# Fitting a minibinder to a helical face of HapK

How can a small protein cover a hydrophobic patch while satisfying the charges beside it? This site on the REDY-like protein HapK, from Hyphomicrobiales, posed that problem: its helices placed aromatic and aliphatic side chains among glutamates, arginines and lysine.

Target sequence: MHKMYVMYNLKPGVTMEQYRLWSKEIDQRITPGQPGMIRFEIYEMLGSETGGEPFLQIVEDIEVEDFDAWMETTRQQGMAYVESTLPSLIDESSRKIMYGKRIVADLPHGSRPPVPSLGFK

Starting binder, 86 residues: GEEKLELIKKLADEAFDKFKKYAKEEEDIDFDEDAFGKLFAIEIIFKTPPFKNMSEEELEKFLKYFMDRFYDFAEKLAEELKKENQ

Predicted complex (target, then binder):
């Protein structure tokens, strides 16, 4: 399994309202059902730690079975509606794609130890 | 307001008239796919200046009005195809 991040700005003249509609009605209805997609979450970035504009407006938080297979799936017919419209919505020069693997901690007996019994009496 | 709702309805009618013209010129349109109708409507949203000043709710109303017409048109076409297969 691979973790992916896809990040970009909207094309000048495209409003966030327009993007949200496309995201909800096209992208998020099609992409999660495609072969090899495990989890697909889209984030509108609201700001930076300094209170200014975010570096990129949209972050797609994705998990796929395999990155190379997923990139091939994006070129197939099941993704055609998404891929045919995306260039009209985003600033393609801003688009960044990264993938990797989760660094996993090996945690004993769960995520939190029980509260110690307090001695009294 | 009421005037903006009438504008949204007018824009949906105009967009659907464009869709019908496009549909007559194309042989391979799959009217069974919601995504095709939505994509056509959303591309009009991106290309048409009045939509840049609309809220997300107003854009959703436009899409709803367009898709209501799309579904009605698809239903009528399916009825016509049943008659041809008799």
């Amino acid at each position: 399994m691979h973790k992916m991040y896809v990040m970009y700005n909207l094309k000048p003249g495209v409003t966030m309202e327009q993007y949200r509609l496309w995201s909800k009605e096209i992208d998020q209805r099609i992409t999660p059902g495609q072969p090899g997609m495990i989890r697909f979450e889209i984030y509108e970035m609201l700001g930076s730690e300094t209170g200014g504009e975010p570096f990129l407006q949209i972050v797609e938080d994705i998990e796929v079975e395999d990155f190379d297979a997923w990139m091939e799936t994006t070129r197939q017919q099941g993704m055609a509606y998404v891929e045919s419209t995306l260039p009209s919505l985003i600033d393609e020069s801003s688009r960044k794609i990264m993938y990797g693997k989760r660094i996993v901690a090996d945690l004993p007996h769960g995520s939190r130890p029980p509260v110690p019994s307090l001695g009294f009496k | 307001g009421e005037e903006k709702l009438e504008l949204i309805k007018k824009l949906a009618d105009e967009a659907f008239d464009k869709f019908k013209k496009y549909a007559k010129e194309e042989e391979d349109i799959d009217f069974d796919e919601d995504a095709f109708g939505k994509l056509f409507a959303i591309e009009i949203i991106f290309k048409t200046p009045p939509f840049k000043n609309m809220s997300e709710e107003e854009l959703e109303k436009f899409l709803k009005y367009f898709m209501d017409r799309f579904y009605d048109f698809a239903e009528k076409l399916a009825e016509e195809l049943k008659k041809e297969n008799q």

All binding outcomes here were computed from predicted structures, and neither was measured. Each mutant was made from, and compared with, the best binder so far, called the template. Mutations always refer to the binder.

## Leu39Ala + Glu43Lys + Lys61Leu

In binder helix 2, Leu39 lay against target Tyr81 and Thr85, and Glu43 against Thr85. Lys61, in helix 4, had no lasting target contact. The mutant gave a predicted gain and became the template.

Ala39 only grazed the target, Lys43 still met target Thr85, Leu61 stayed off the interface, and binder Phe46 reached target Ser88. A smaller residue at 39 may have let the helix settle differently, but no mutation was tested alone.

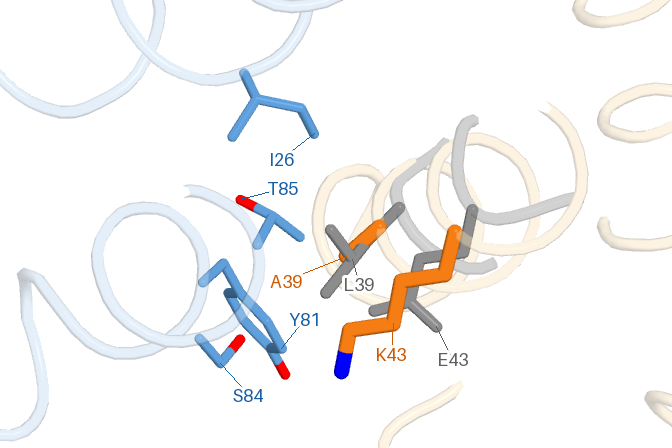
Leu39Ala + Glu43Lys near target Ile26, Tyr81 and Thr85, with old side chains gray, new ones orange and target residues blue. Throughout, dashed lines are the polar contacts of just the one model drawn; the text counts only contacts that most of the models share.

## Phe46His + Ser55His

Phe46, in helix 2, sat among target Val14, Gln18, Ser88 and Leu89, while loop residue Ser55 brushed target Glu17. A large predicted loss followed, and the binder could not be placed reliably. The smaller, more polar histidine probably suited the valine and leucine poorly, although Ser55His may have contributed.

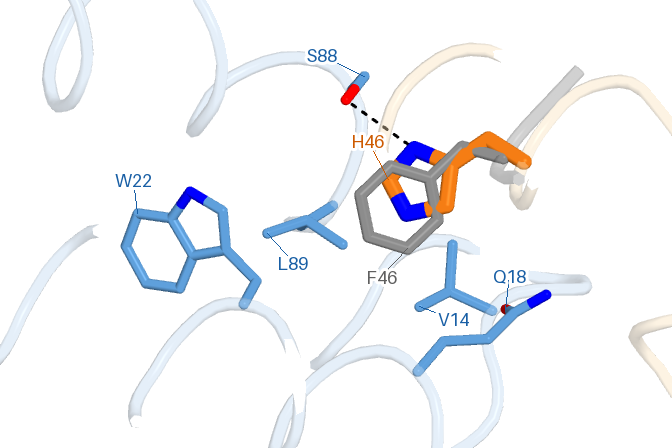
Phe46His among target Val14, Gln18, Trp22, Ser88 and Leu89.

## Glu33Asp + Ile42Gln + Lys52Ile

Loop residue Glu33 hydrogen-bonded to target Tyr81, Ile42 in helix 2 covered target Trp22 and Ile26, and Lys52 in helix 3 touched target Gly13. The predicted loss was large, with no dependable model of the complex. Burying an amide at 42 was a plausible cost, but the mutations could not be separated.

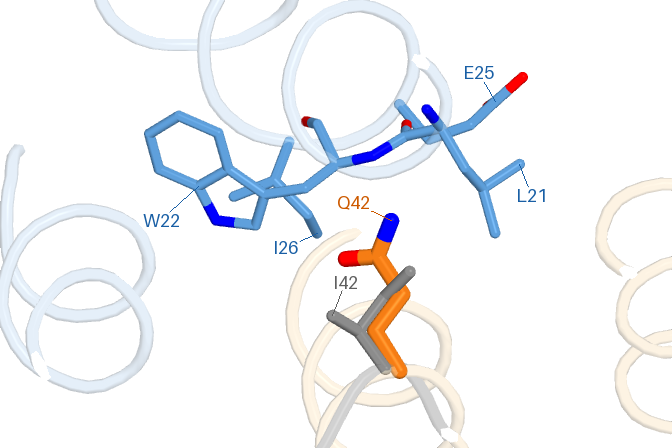
Ile42Gln overlaid on the template's pose, beside target Leu21, Trp22, Glu25 and Ile26.

## Glu56His

From helix 4, Glu56 formed salt bridges with target Arg20 and Lys24 and touched Glu17. Replacing it caused a large predicted loss. His56 rested on target Arg20 and Leu21 with neither bridge, and binder Glu60 came near the like charge of target Glu25. A mostly neutral ring apparently could not replace a carboxylate at this basic patch.

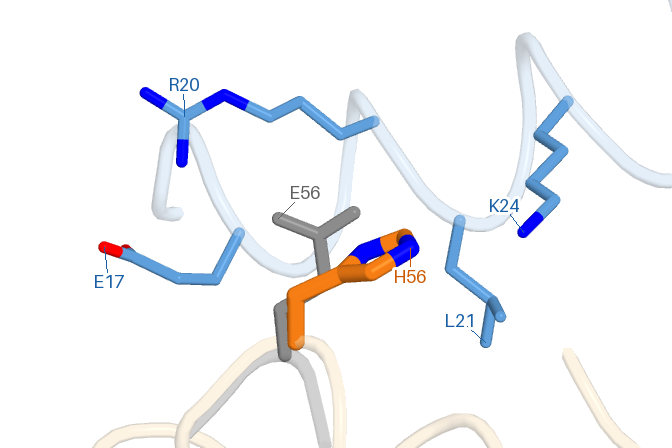
Glu56His with target Glu17, Arg20, Leu21 and Lys24.

## Ile42Phe

Ile42 contacted target Trp22 and Ile26. Phenylalanine brought a predicted gain and was carried forward.

The ring kept both contacts and added target Leu21 and Glu25. Binder Lys38 now reached target Ile26, and binder Phe51 gained a backbone hydrogen bond with target Gln18. The broader hydrophobic side chain likely filled space that isoleucine had left open.

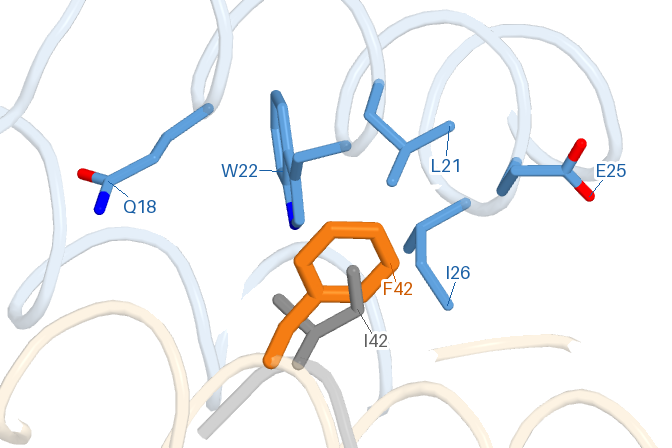
Ile42Phe beside target Gln18, Leu21, Trp22, Glu25 and Ile26.

## Ala39Phe + Phe46Lys + Leu63Arg

Ala39 touched target Tyr81, Phe46 occupied the patch around target Val14, Trp22 and Leu89, and Leu63 in helix 4 leaned on target Glu25. This combination produced a large predicted loss and no trustworthy binding geometry. A buried charge at 46 or crowding at 39 could have been responsible, and Arg63's part was unresolved.

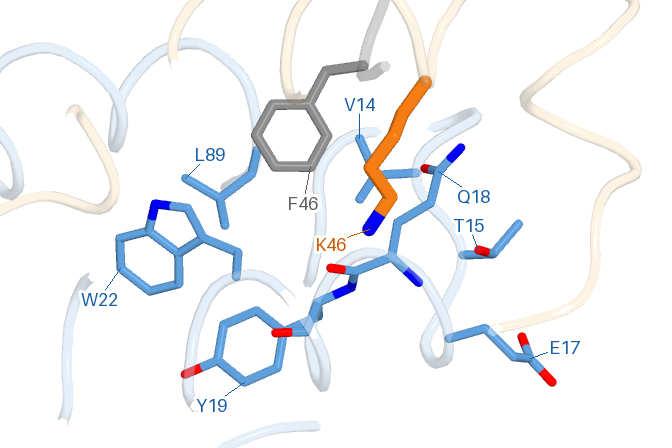
Phe46Lys overlaid on the template's pose, near target Val14, Gln18, Trp22 and Leu89.

## Lys52Thr + Asn53Ser

Lys52 rested on Gly13 in a target loop, whereas its neighbor Asn53 had no stable partner on the target. The result was a large predicted loss.

Thr52 only skimmed target Gly13, Thr15 and Gln18. Binder Ala39 lost target Tyr81, and the backbone bond with target Gln18 passed from binder Phe51 to Ile45. Binder Lys47 also met target Lys11, a potentially repulsive pairing. These scattered changes suggested that the binder had shifted.

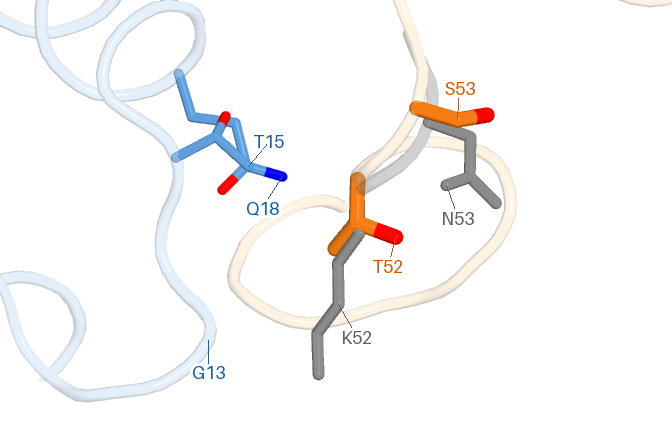
Lys52Thr + Asn53Ser near target Gly13, Thr15 and Gln18.

## Glu33Val

Glu33 made a hydrogen bond to target Tyr81. Valine led to a predicted loss. It made no consistent target contact, and although binder Asp30 took up hydrogen bonding to Tyr81, this apparently did not compensate. A branched, nonpolar residue may also have suited the loop poorly.

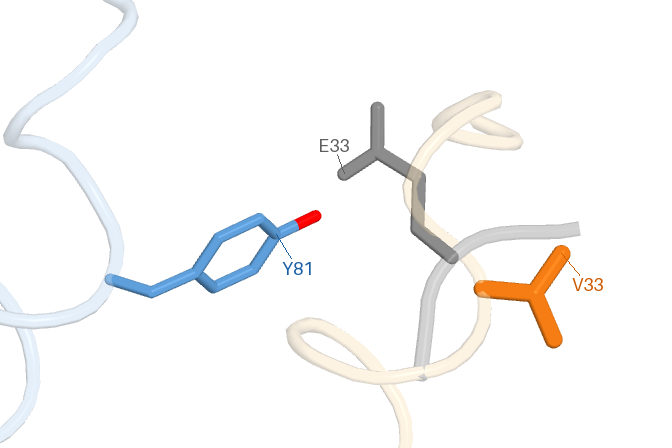
Glu33Val and target Tyr81.

## Leu7Lys + Ala35Tyr

Leu7 lay in helix 1, off the interface, and Ala35 in helix 2 touched target Tyr81. The pair incurred a large predicted loss, leaving the binder's placement uncertain. Lysine might have disturbed the binder's own packing, or tyrosine might have crowded the interface; this mutant could not distinguish the two.

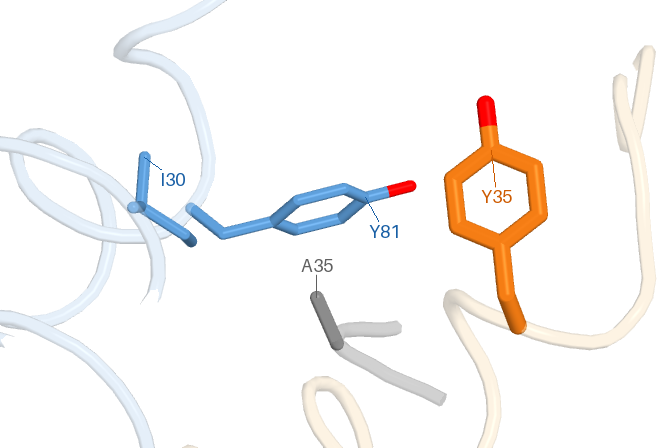
Ala35Tyr overlaid on the template's pose, with target Ile30 and Tyr81.

## Lys52Thr

Lys52, the contact with target Gly13, was now mutated alone. That sufficed for a large predicted loss. Thr52 again made only glancing contact, binder Ala39 left target Tyr81, and binder Phe51 lost its bond with target Gln18. Lysine's long chain probably steadied this edge in a way that short, branched threonine could not.

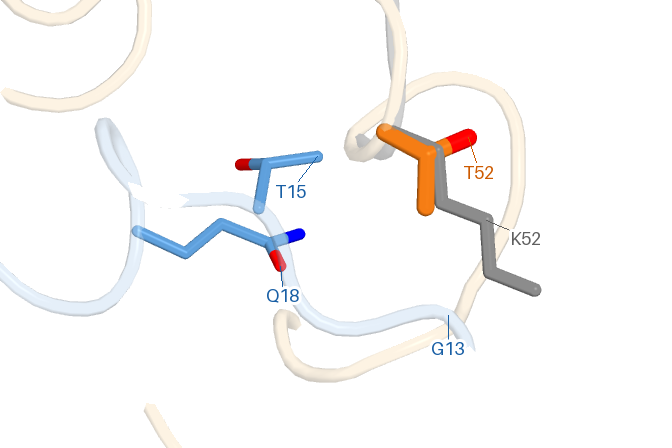
Lys52Thr beside target Gly13, Thr15 and Gln18.

## Asn53Ser

Asn53 made no sustained target contact. With serine, predicted binding was essentially unchanged, and the template was retained. Ser53 also stayed off the target, despite some contact changes elsewhere. This pointed to Lys52Thr as the cause of the loss when the two were combined.

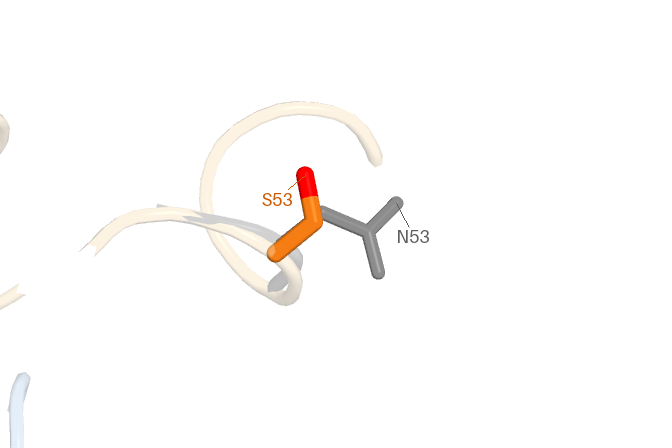
Asn53Ser, with no target residue near enough to draw.

## Ala35Tyr + Lys52Thr

Ala35 met target Tyr81, and Lys52 met target Gly13. Together the mutations gave a predicted loss, though a milder one than Lys52Thr alone. Thr52 remained loosely engaged, but Tyr35 spread across target Ile26, Arg29, Ile30 and Tyr81. That added packing seemed to repay part of threonine's cost.

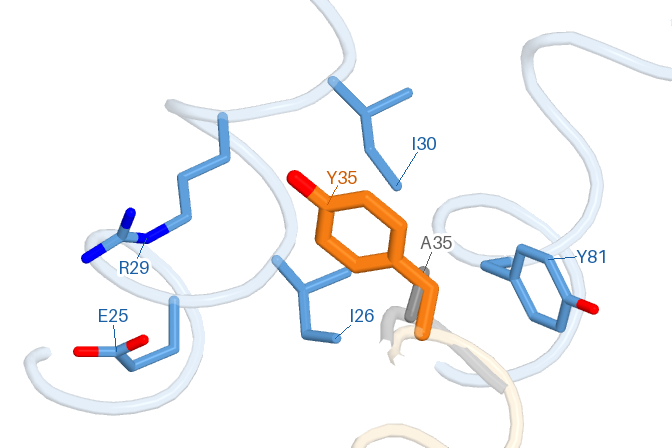
Ala35Tyr among target Ile26, Arg29, Ile30 and Tyr81.

## Glu56Gln + Leu59Ala

Glu56 paired with target Arg20 and Lys24, and Leu59, a turn further along helix 4, covered target Glu17 and Gln18. A large predicted loss ensued, without a reliable bound arrangement. Removing both the charge and the neighboring bulk probably loosened this helix's hold.

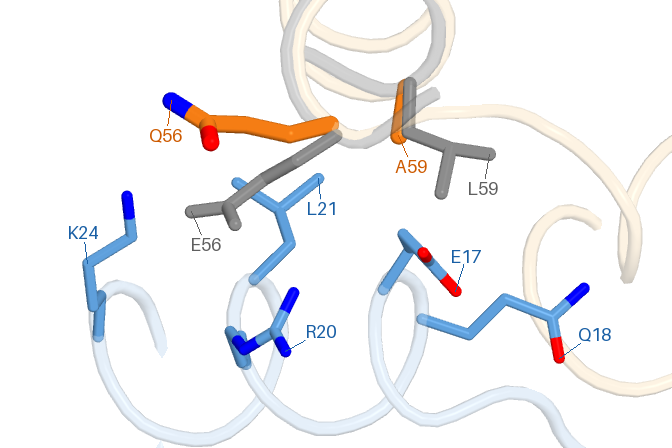
Glu56Gln + Leu59Ala overlaid on the template's pose, near target Glu17, Gln18, Arg20 and Lys24.

## Lys38Arg + Ile45Val + Glu56Ser

In helix 2, Lys38 formed a salt bridge with target Glu25, close to target Arg29, and Ile45 touched target Gln18. Glu56 held its salt bridges. The mutant suffered a large predicted loss and could not be positioned with confidence. Losing the carboxylate fitted the earlier results at 56, though the other mutations may have mattered too.

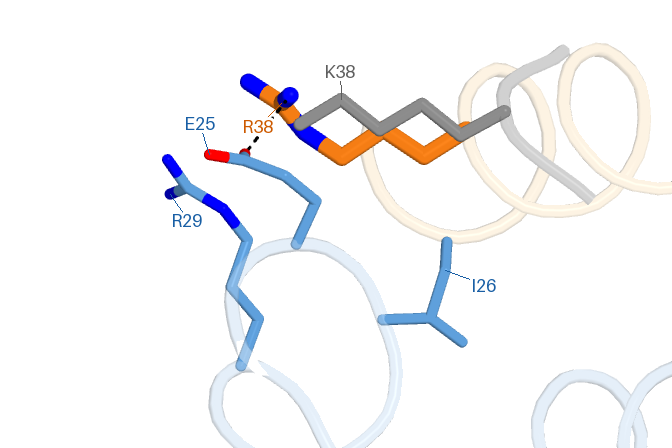
Lys38Arg with target Glu25, Ile26 and Arg29.

## Ile29Pro + Ala35Tyr

Loop residue Ile29 had no regular target contact, while Ala35 touched target Tyr81. A predicted gain made this mutant the template.

Tyr35 again covered target Ile26, Arg29, Ile30 and Tyr81, and binder Ile45 gained a backbone bond with target Gln18. Binder Glu33 lost its hydrogen bond, and binder Lys43 slipped from target Thr85. The ring's wider coverage likely helped. Pro29 remained off the target and may have stiffened the loop, but its share was not isolated.

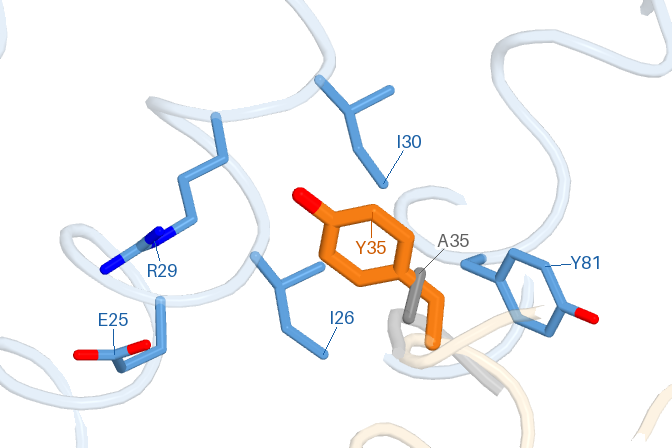
Ala35Tyr beside target Glu25, Ile26, Arg29, Ile30 and Tyr81.

## Tyr35Leu + Lys43Trp + Glu56Asp

Tyr35 spanned the patch by target Ile30 and Tyr81, Lys43 grazed target Ser84, Thr85 and Ser88, and Glu56 bridged to target Arg20 and Lys24. The predicted loss was large, and no credible complex emerged. Aspartate kept the charge but perhaps lacked the reach; losing the ring at 35 or adding bulk at 43 could also have hurt.

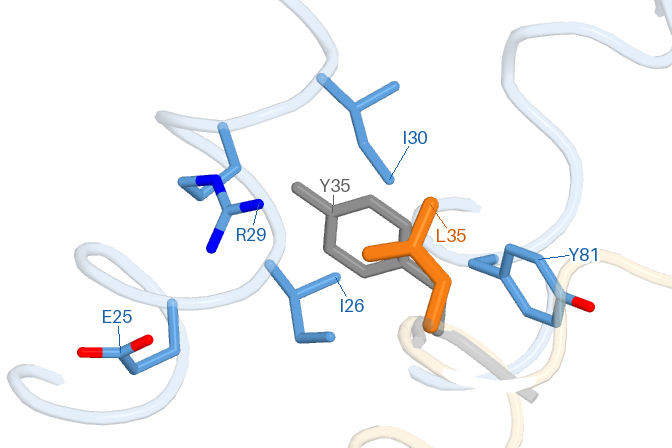
Tyr35Leu near target Ile26, Arg29, Ile30 and Tyr81.

## Phe51Tyr + Glu56Tyr

Phe51, in helix 3, shared a backbone hydrogen bond with target Gln18, and Glu56 engaged target Arg20 and Lys24. The tyrosines brought a large predicted loss. Tyr51 scarcely reached Gln18, while Tyr56 lay over target Glu17, Arg20 and Leu21 without salt bridges. Packing again seemed a poor substitute for charge pairing, although the lost hydrogen bond may have counted too.

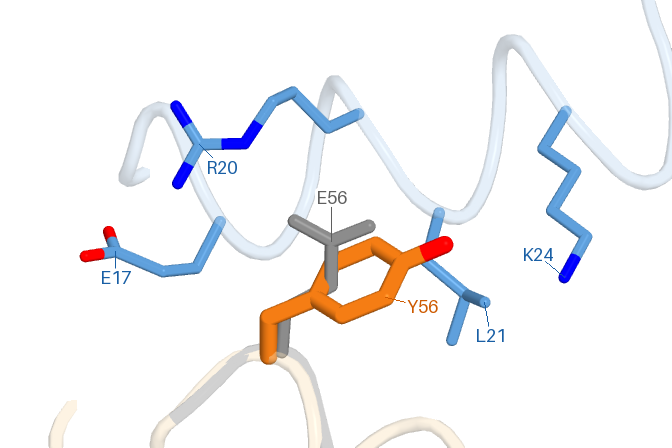
Glu56Tyr with target Glu17, Arg20, Leu21 and Lys24.

## Glu33Asn + Lys47Asn

Glu33 now simply rested against target Tyr81, and Lys47 in helix 2 had no persistent target partner. This pair yielded a predicted gain and was kept.

Asn47 hydrogen-bonded to target Ser88. Asn33 only brushed target Tyr81, which gained a hydrogen bond with binder Asp30. A short amide plausibly suited the serine hydroxyl, but neither mutation could be credited alone.

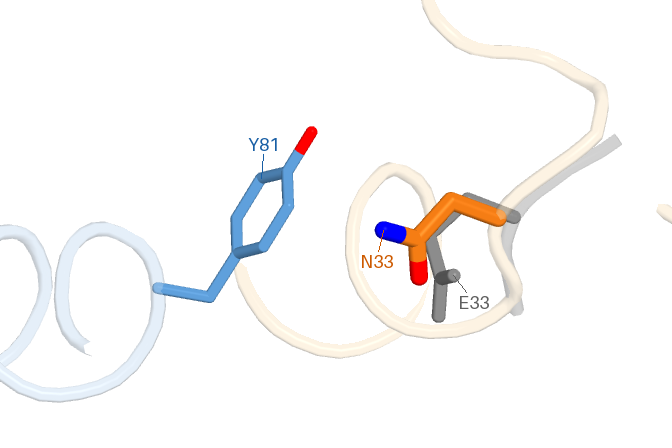
Glu33Asn and target Tyr81.

## Asn47His + Leu63Tyr

Asn47 was bonded to target Ser88, and Leu63 lay against target Glu25. Changing both caused a large predicted loss.

His47 touched Ser88 without the hydrogen bond. Tyr63 bonded to Glu25, but binder Lys38 lost its salt bridge to that residue, and binder Phe36 left target Tyr81. The new hydrogen bond may have come at the expense of more useful interactions.

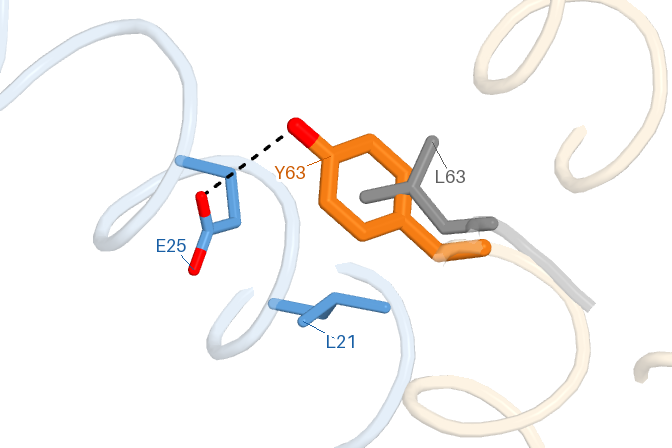
Leu63Tyr beside target Leu21 and Glu25.

## What the predictions favored

The best design was the template reached with Glu33Asn + Lys47Asn. It also carried Ile29Pro + Ala35Tyr + Leu39Ala + Ile42Phe + Glu43Lys + Lys61Leu, and showed a large predicted gain over the start, with a confidently modelled interface.

Final sequence: GEEKLELIKKLADEAFDKFKKYAKEEEDPDFDNDYFGKAFAFKIIFNTPPFKNMSEEELELFLKYFMDRFYDFAEKLAEELKKENQ

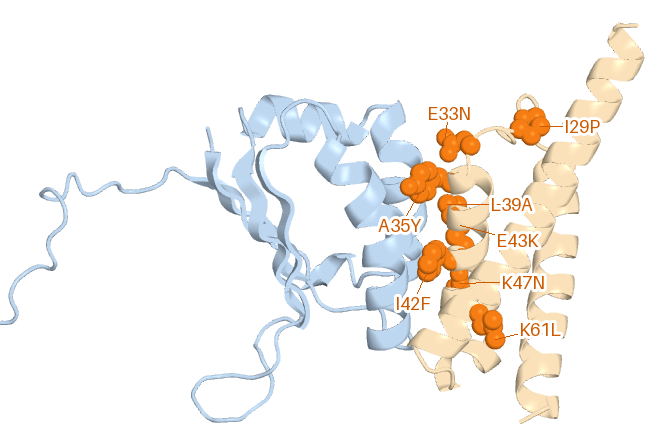
The final complex, with the target pale blue, the binder pale orange and side chains that differ from the start as orange spheres.

The predictions favored aromatic side chains along binder helix 2: Phe42 over target Leu21, Trp22 and Ile26, Phe46 by target Val14 and Leu89, and Tyr35 across target Ile30 and Tyr81. Of these, only Phe42 was supported by a single mutation of the template. A small Ala39 fitted among the rings.

Around that core, they favored matched polar groups: binder Glu56 with target Arg20 and Lys24 and, less certainly, binder Lys38, Asn47 and Asp30 with target Glu25, Ser88 and Tyr81, respectively. The long binder Lys52 was preferred beside target Gly13.

The clearest changes to avoid were removing the carboxylate at 56, shortening 52 to threonine and placing valine at 33. Polar or charged residues at 42 and 46 also accompanied large predicted losses, though always alongside other mutations.